Student: The target is a WXG100 family type VII secretion target from Chloroflexota.

Target sequence: MAYDEPAMRRLIHLPEAVQAYRRGLEEETPQRLGMEVRRALLEELPTLWTGEAAQGYLEEAQRRLEIFQRWLVEGQHLSRAIAAGEERIAQVVAEVEQMLRSLPDPTL

Starting minibinder: SKFLKAAEEYKKKDFGLAELNEYLDLDSSGLPKSVQEILDFYRGIKKKHKKIRKGPFKPLDFFAAPGEKAEKKAKQ

Predicted complex (target, then binder):
Amino acid sequence: MAYDEPAMRRLIHLPEAVQAYRRGLEEETPQRLGMEVRRALLEELPTLWTGEAAQGYLEEAQRRLEIFQRWLVEGQHLSRAIAAGEERIAQVVAEVEQMLRSLPDPTL
Amino acid sequence: SKFLKAAEEYKKKDFGLAELNEYLDLDSSGLPKSVQEILDFYRGIKKKHKKIRKGPFKPLDFFAAPGEKAEKKAKQ
């Protein structure tokens, strides 16, 4: 089987790429967005509105907050799944490094 | 509308995927099976993340805050 050597050499840096994804998900999703969503849905409404129209809007806003909460929970599950793969990545990269050392080269 | 804007920003965030995407886009046929398996694992995570970002919600156009309804049909 002929291996793609350039691609295999790039894989040595796969762990850093996975960490960047994990960090991006953790940094930008749960805390900042949750605060913005809560502020947008709730802070501007209760002081200005009363009655059935305001109640209907608040009920729908609350339902959407529940949907958003599910997004945040699923995001945390994704972050854990990403982390769970990091040990396997280290094993795979070690295998790739060994394979690269075993390939014929002009410096024998 | 602010909720929709925040949700749209969430959908557009790359979440640091730029580097990882270069690996996920590789033609895996020239790579060891263990590599193909781990790349497929992360391809699956990315796909699940995309599904989360599509979340089932609609614009809150029923009872918008004052001013939001004024963004109106005139934009069409």
């Amino acid at each position: 089987m002929a291996y793609d050597e350039p691609a295999m050499r790039r894989l040595i840096h796969l762990p850093e790429a996975v960490q960047a994804y994990r960090r991006g998900l953790e940094e930008e999703t749960p805390q900042r967005l949750g605060m913005e969503v809560r502020r947008a849905l709730l802070e501007e409404l209760p002081t200005l509105w009363t009655g059935e129209a305001a109640q209907g809007y608040l009920e729908e806003a609350q339902r959407r907050l529940e949907i958003f909460q599910r997004w945040l929970v699923e995001g945390q599950h994704l972050s854990r799944a990403i982390a769970a793969g990091e040990e396997r990545i280290a094993q795979v990269v070690a295998e790739v490094e060994q394979m690269l050392r075993s390939l014929p080269d002009p410096t024998l | 509308s602010k909720f929709l804007k925040a949700a749209e920003e969430y959908k557009k965030k790359d979440f640091g995927l730029a580097e990882l995407n270069e690996y996920l886009d590789l033609d895996s046929s020239g790579l060891p099976k263990s590599v193909q398996e781990i790349l497929d694992f992360y391809r699956g995570i990315k796909k699940k993340h995309k599904k989360i970002r599509k979340g089932p919600f609609k614009p809150l156009d029923f009872f918008a805050a004052p001013g939001e309804k004024a963004e109106k049909k005139a934009k069409q």

All structures and outcomes here are computed predictions, not laboratory measurements.

Is the F3Y/A7G/E19I/Y42P mutant a stronger binder?

Tutor: No, it is predicted to be far weaker. Binder Tyr42 nestles against target Val18, Ile82, Gly85 and Ile89 and hydrogen-bonds to the Ile82 backbone. Proline loses these contacts and may distort helix 3, though the other mutations could share the blame.

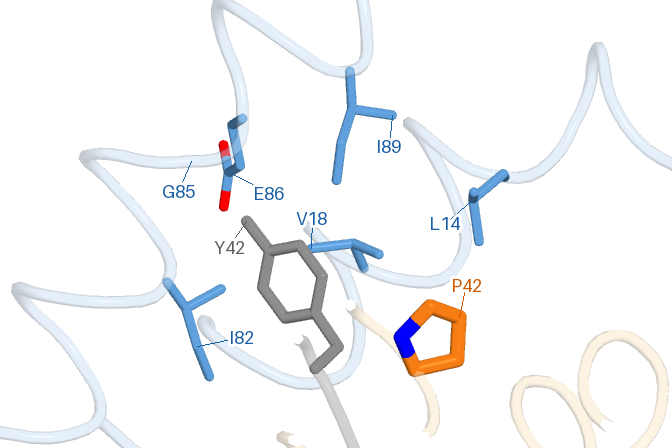
Y42P near target Val18, Ile82 and Ile89, with the old side chain gray, the new one orange and target residues blue. Dashes in these pictures mark polar contacts in a single prediction; the description keeps to bonds found in a majority of the models.

Student: Is the starting binder improved by E9Y/L31Y?

Tutor: It appears not; predicted binding worsens sharply. Binder Tyr9 reaches target Leu33, but loop residue 31 leaves target Ala7, and neighboring Gly30 loses its backbone hydrogen bond to target Asp4. The bulkier ring may displace the loop.

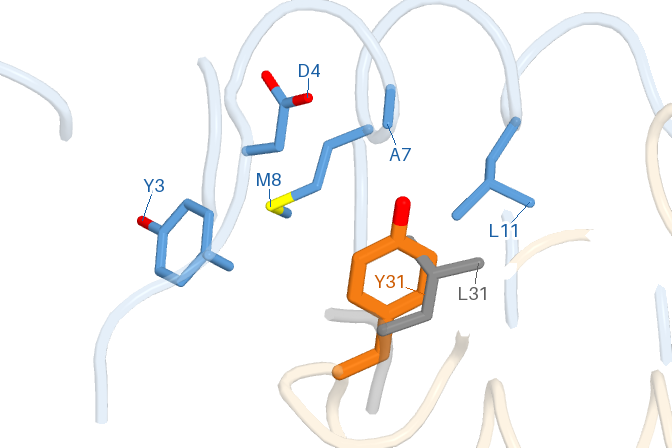
L31Y near target Asp4, Ala7 and Leu11.

Student: Does K58E/F63Y improve binding to the target?

Tutor: No, it is modelled as roughly neutral, so the starting design stays. In binder helix 3, position 58 makes no lasting contact either way, while Tyr63 settles against target Tyr57 and Arg64 without evident benefit.

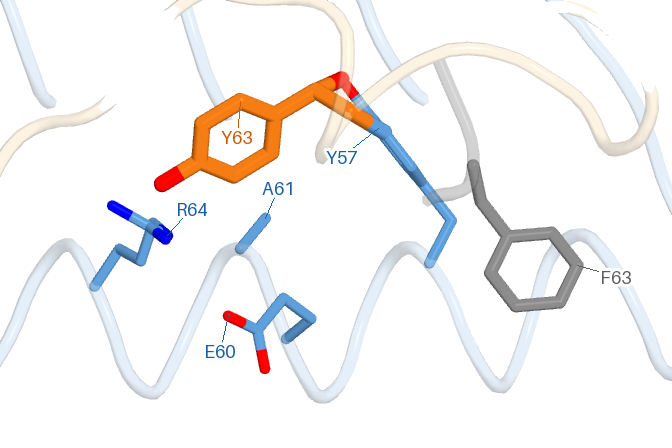
F63Y near target Tyr57 and Arg64, with the old binder overlaid on the new pose.

Student: Judge the F41Y/K48V/H49M/F57I mutant: does binding drop?

Tutor: Yes, predicted binding drops steeply. In binder helix 3, Met49 cannot reproduce histidine's hydrogen bond to target Tyr21, and Ile57 loses phenylalanine's contact with target Trp71. These losses may outweigh new contacts from binder Tyr41 and Val48.

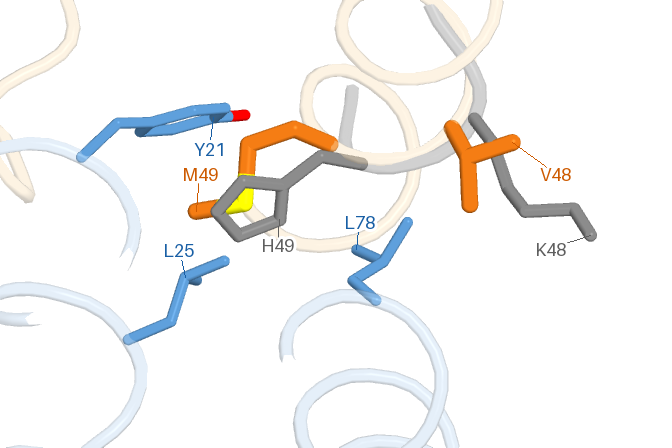
H49M and K48V near target Tyr21, Leu25 and Leu78.

Student: Does V35A/P56I make this binder stickier?

Tutor: Yes, it is predicted to be stickier and becomes the running best. Binder Pro56 only grazes target Ile67, whereas isoleucine lies against target Trp71 and Leu72. Hydrophobic packing and removing a proline from helix 3 plausibly outweigh binder Ala35's looser contact with target Leu11 and Val92.

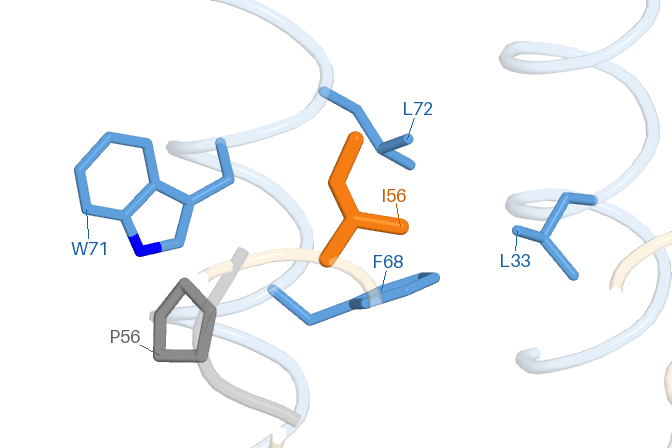
P56I near target Trp71 and Leu72, with the old binder overlaid on the new pose.

Student: Is the F3V/P32R mutant a stronger binder than that?

Tutor: No, it is expected to be weaker. Binder Val3 is too short to keep target Glu36 and Ala40 within reach. In the binder's loop, Pro32 fits against target Tyr3, Met8 and Met99, while arginine retains only Met99, perhaps because charge suits this greasy patch poorly.

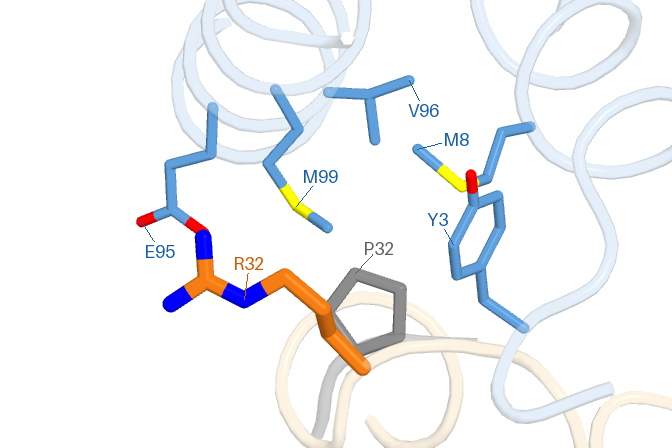
P32R near target Tyr3, Met8 and Met99.

Student: Is the binder improved by E22L/Y42R/I45T/P59A?

Tutor: It appears not; computed binding is much worse. Binder Leu22 forfeits a salt bridge to target Arg10, and Thr45 loses target Tyr21, Ala81 and Ile82. Binder Arg42 still hydrogen-bonds to target Ile82 but leaves Val18 and Gly85, so lost packing probably contributes.

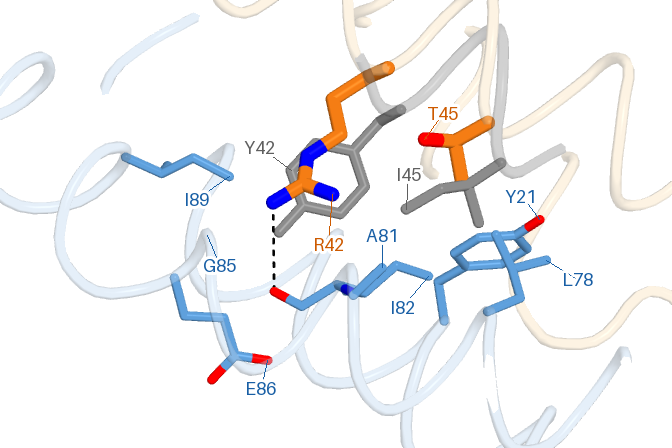
Y42R and I45T near target Tyr21, Leu78, Ile82 and Ile89.

Student: Does S34H/P59W improve binding?

Tutor: No, the prediction is about level, and neither mutation is kept. Binder His34 preserves the hydrogen bond to target Glu95. Binder Trp59 adds target Val37, Arg64 and Leu65 to proline's contact with Phe68, but binder Phe3 loses packing, possibly offsetting the gain.

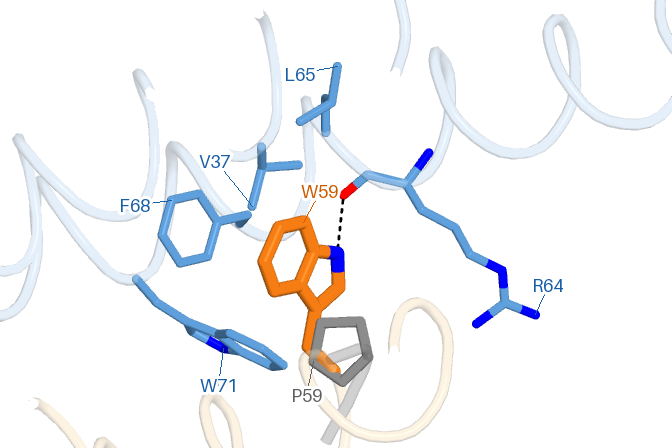
P59W near target Val37, Arg64, Leu65 and Phe68.

Student: Judge L17V/E19Y/Y23N/P66Q: does binding drop?

Tutor: Yes, modelled binding drops greatly. Tyr23, in binder helix 2, spans target Arg10, Leu11, His13, Leu14 and Ala17; the small, polar asparagine holds only Leu14. Binder Gln66 also loses target Leu45 and Trp49, so the damage may have several sources.

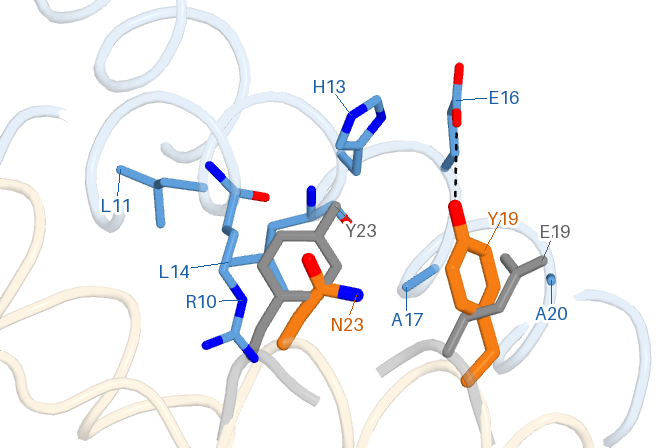
Y23N and E19Y near target Arg10, Leu14, Glu16 and Ala17.

Student: Does Y23H/K48I make the binder stickier?

Tutor: No, less sticky in the prediction. Binder His23 touches target His13 and Leu14 but lacks tyrosine's hydrogen bonds to the target backbone, suggesting that a ring alone is insufficient. Binder Ile48 also gives up a salt bridge to target Glu74.

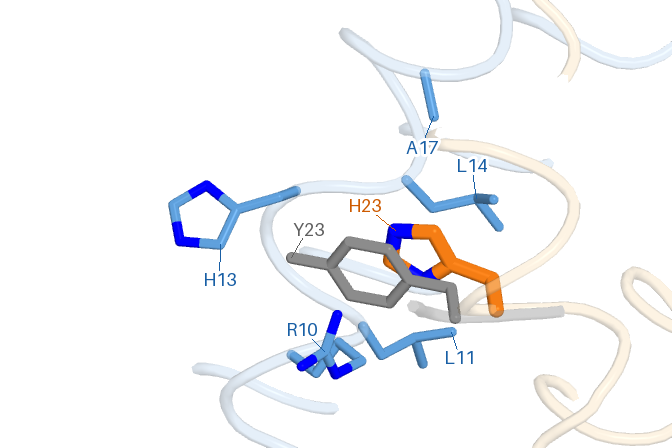
Y23H near target Arg10, His13 and Leu14.

Student: Is the K13M mutant a stronger binder?

Tutor: Yes, it is predicted to be stronger, and it becomes the running best. This binder loop residue trades a salt bridge with target Glu27 for packing against Glu27, Thr29 and Pro30. A flexible nonpolar chain seems to suit that surface better than a charge, whose salt bridge must compete with water.

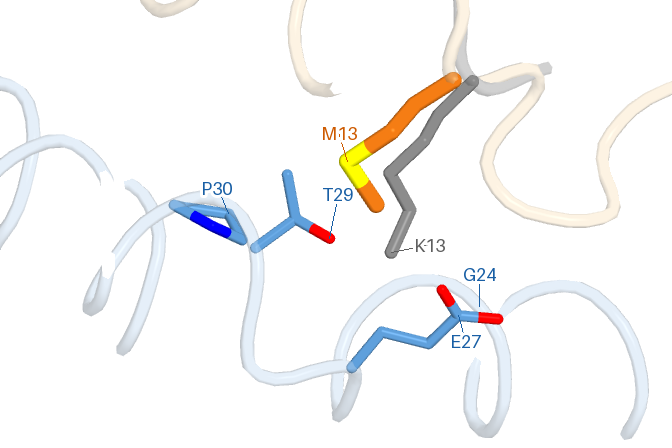
K13M near target Glu27, Thr29 and Pro30.

Student: Is this binder improved by A6E/M13K?

Tutor: It appears not; predicted binding worsens. Glu6, in binder helix 1, gains a salt bridge to target Arg32, but the restored Lys13 rests against target Glu28 and loses methionine's contacts. Given the previous mutant, that reversal is the likely cause.

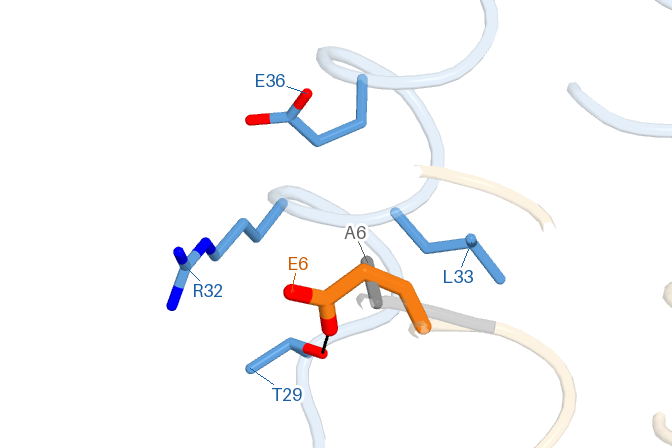
A6E near target Arg32 and Leu33.

Student: Does L17F improve binding?

Tutor: No, it makes computed binding far worse. Either side chain reaches target Tyr21 from binder helix 2, but with phenylalanine, binder Leu20, Leu39 and Ile45 lose target Ala17, Leu14 and Tyr21, respectively. The larger ring may pry the surrounding interface apart.

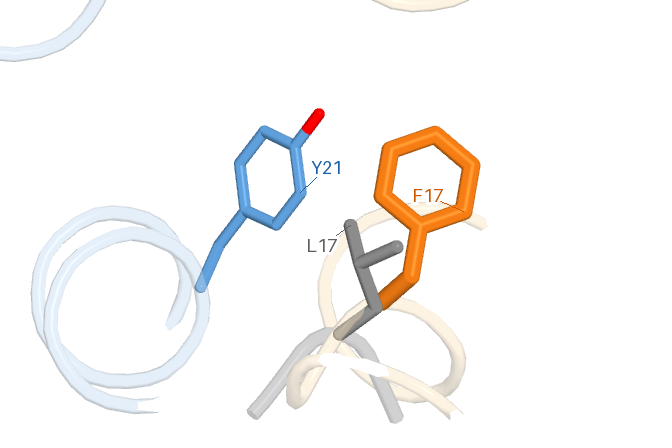
L17F beside target Tyr21.

Student: Judge K11R/K58I/P59Q/G67I: does binding drop?

Tutor: No, predicted binding climbs, and all these mutations join the running best. Binder Gln59 hydrogen-bonds to target Arg64, and binder Ile67 reaches target Ala40 and Leu41, which glycine does not. Replacing proline and glycine may also steady helix 3. Binder Arg11 and Ile58 make little or no contact, but individual credit cannot be assigned.

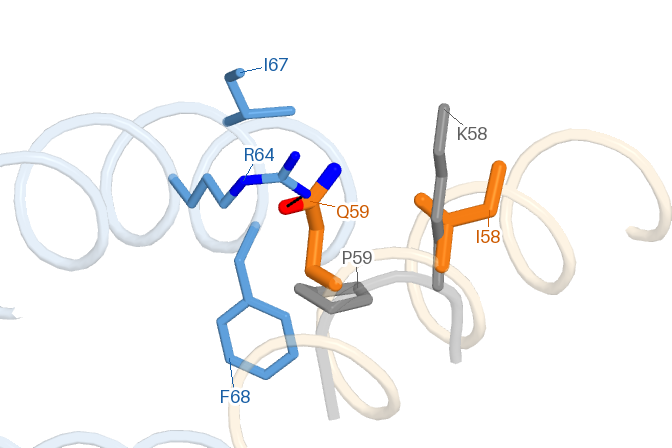
P59Q and K58I near target Arg64, Ile67 and Phe68.

Student: Does S34R/F41Y make this binder stickier?

Tutor: No, it is modelled as about equally sticky and is not kept. In binder helix 3, Arg34 loses serine's hydrogen bond to target Glu95, while Tyr41 gains one to the backbone of target Ala81. The effects may cancel.

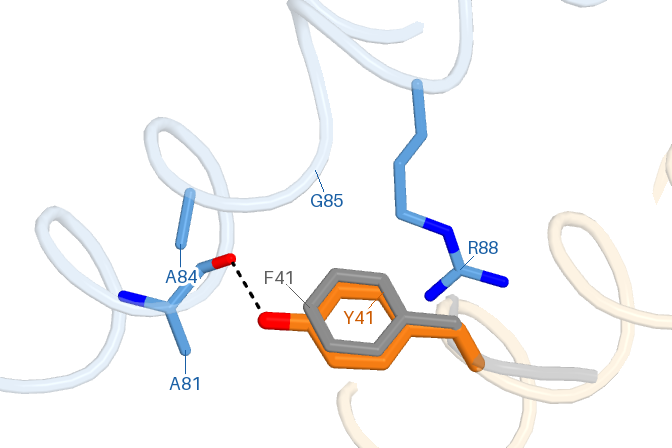
F41Y near target Ala81 and Gly85.

Student: Is the F3H/Y42D mutant a stronger binder?

Tutor: No, it is predicted to be weaker. Binder His3 loses target Val37, and Asp42 loses the hydrogen bond to target Ile82 while merely brushing Val18 and Ile89. Both put smaller, more polar groups against hydrophobic surfaces, probably a poor match.

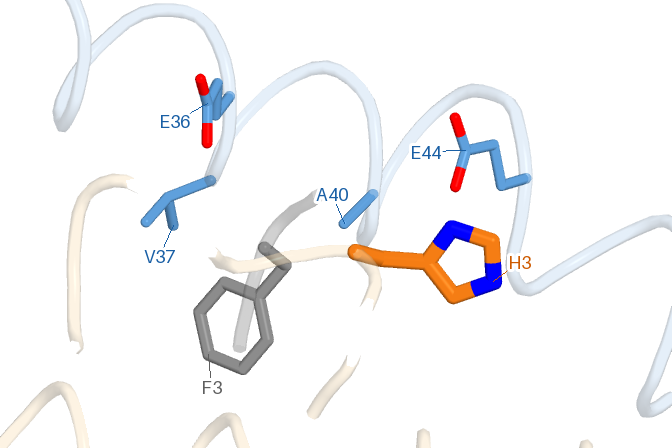
F3H near target Val37 and Ala40.

Student: Is the binder improved by D27A/F63R?

Tutor: It appears not; modelled binding worsens. Binder Phe63 now sits among target Val37, Leu41, Ala61, Arg64, Leu65 and Phe68. Arginine keeps little of that packing, despite hydrogen-bonding to the Ala61 backbone. Binder loop position 27 has no stable contact, making F63R the likelier cause.

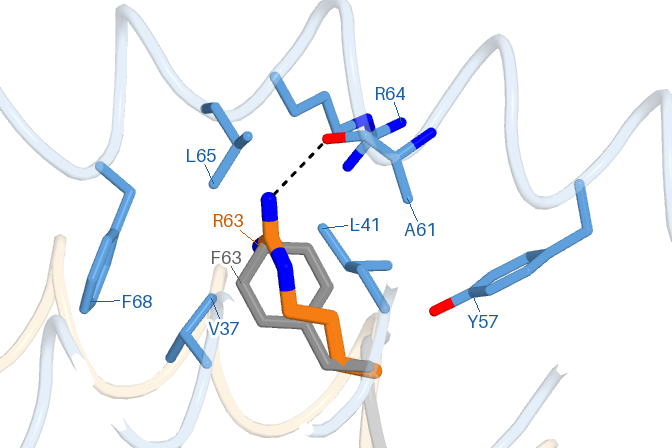
F63R near target Val37, Leu41, Ala61 and Phe68.

Student: Does L39I improve binding?

Tutor: No, it is predicted to be roughly neutral, so leucine stays. Leu39, in binder helix 3, leans on target Leu14, while isoleucine only skims target Leu11. The contacts do not explain why this costs so little.

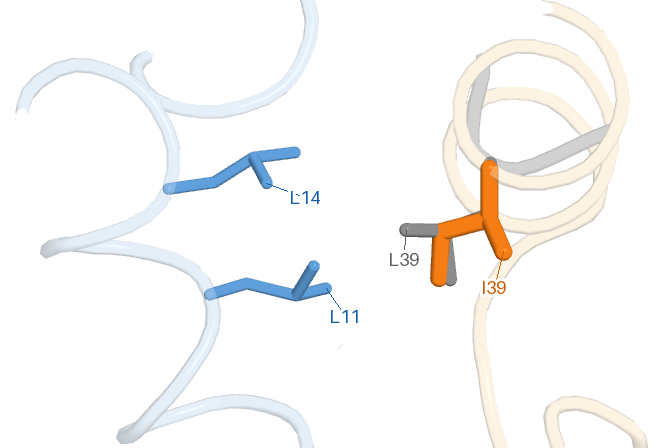
L39I near target Leu11 and Leu14.

Student: Which design is best overall?

Tutor: The one carrying K11R/K13M/V35A/P56I/K58I/P59Q/G67I. It is predicted to bind far better than the start, with a confidently modelled interface.

Final sequence: SKFLKAAEEYRKMDFGLAELNEYLDLDSSGLPKSAQEILDFYRGIKKKHKKIRKGIFIQLDFFAAPIEKAEKKAKQ

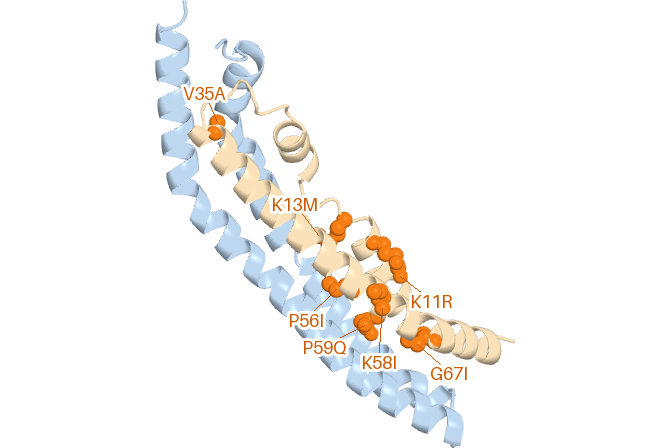
The final complex, with the target pale blue, the binder pale orange and side chains that differ from the start as orange spheres.

Student: What does this target want from a binder?

Tutor: The predictions favor well-fitted hydrophobic packing, supported by hydrogen bonds. On the binder, that means tyrosines at 23 and 42, which both pack and bond to the target backbone, phenylalanines at 3 and 63 around target Val37, Ile45 and His49 at target Tyr21, and an undisturbed Leu31 and Pro32 loop. They also favor Ile56, Gln59 and Ile67 over proline or glycine in binder helix 3. These preferences are inferred from combined mutations; the directly isolated ones are methionine over lysine at 13 and leucine over phenylalanine at 17.

The predictions argue against charges at binder positions 32, 42 and 63, smaller side chains at 3 and 23, and extra bulk at 17 or 31. A new contact seems to help only when it outweighs what is lost elsewhere.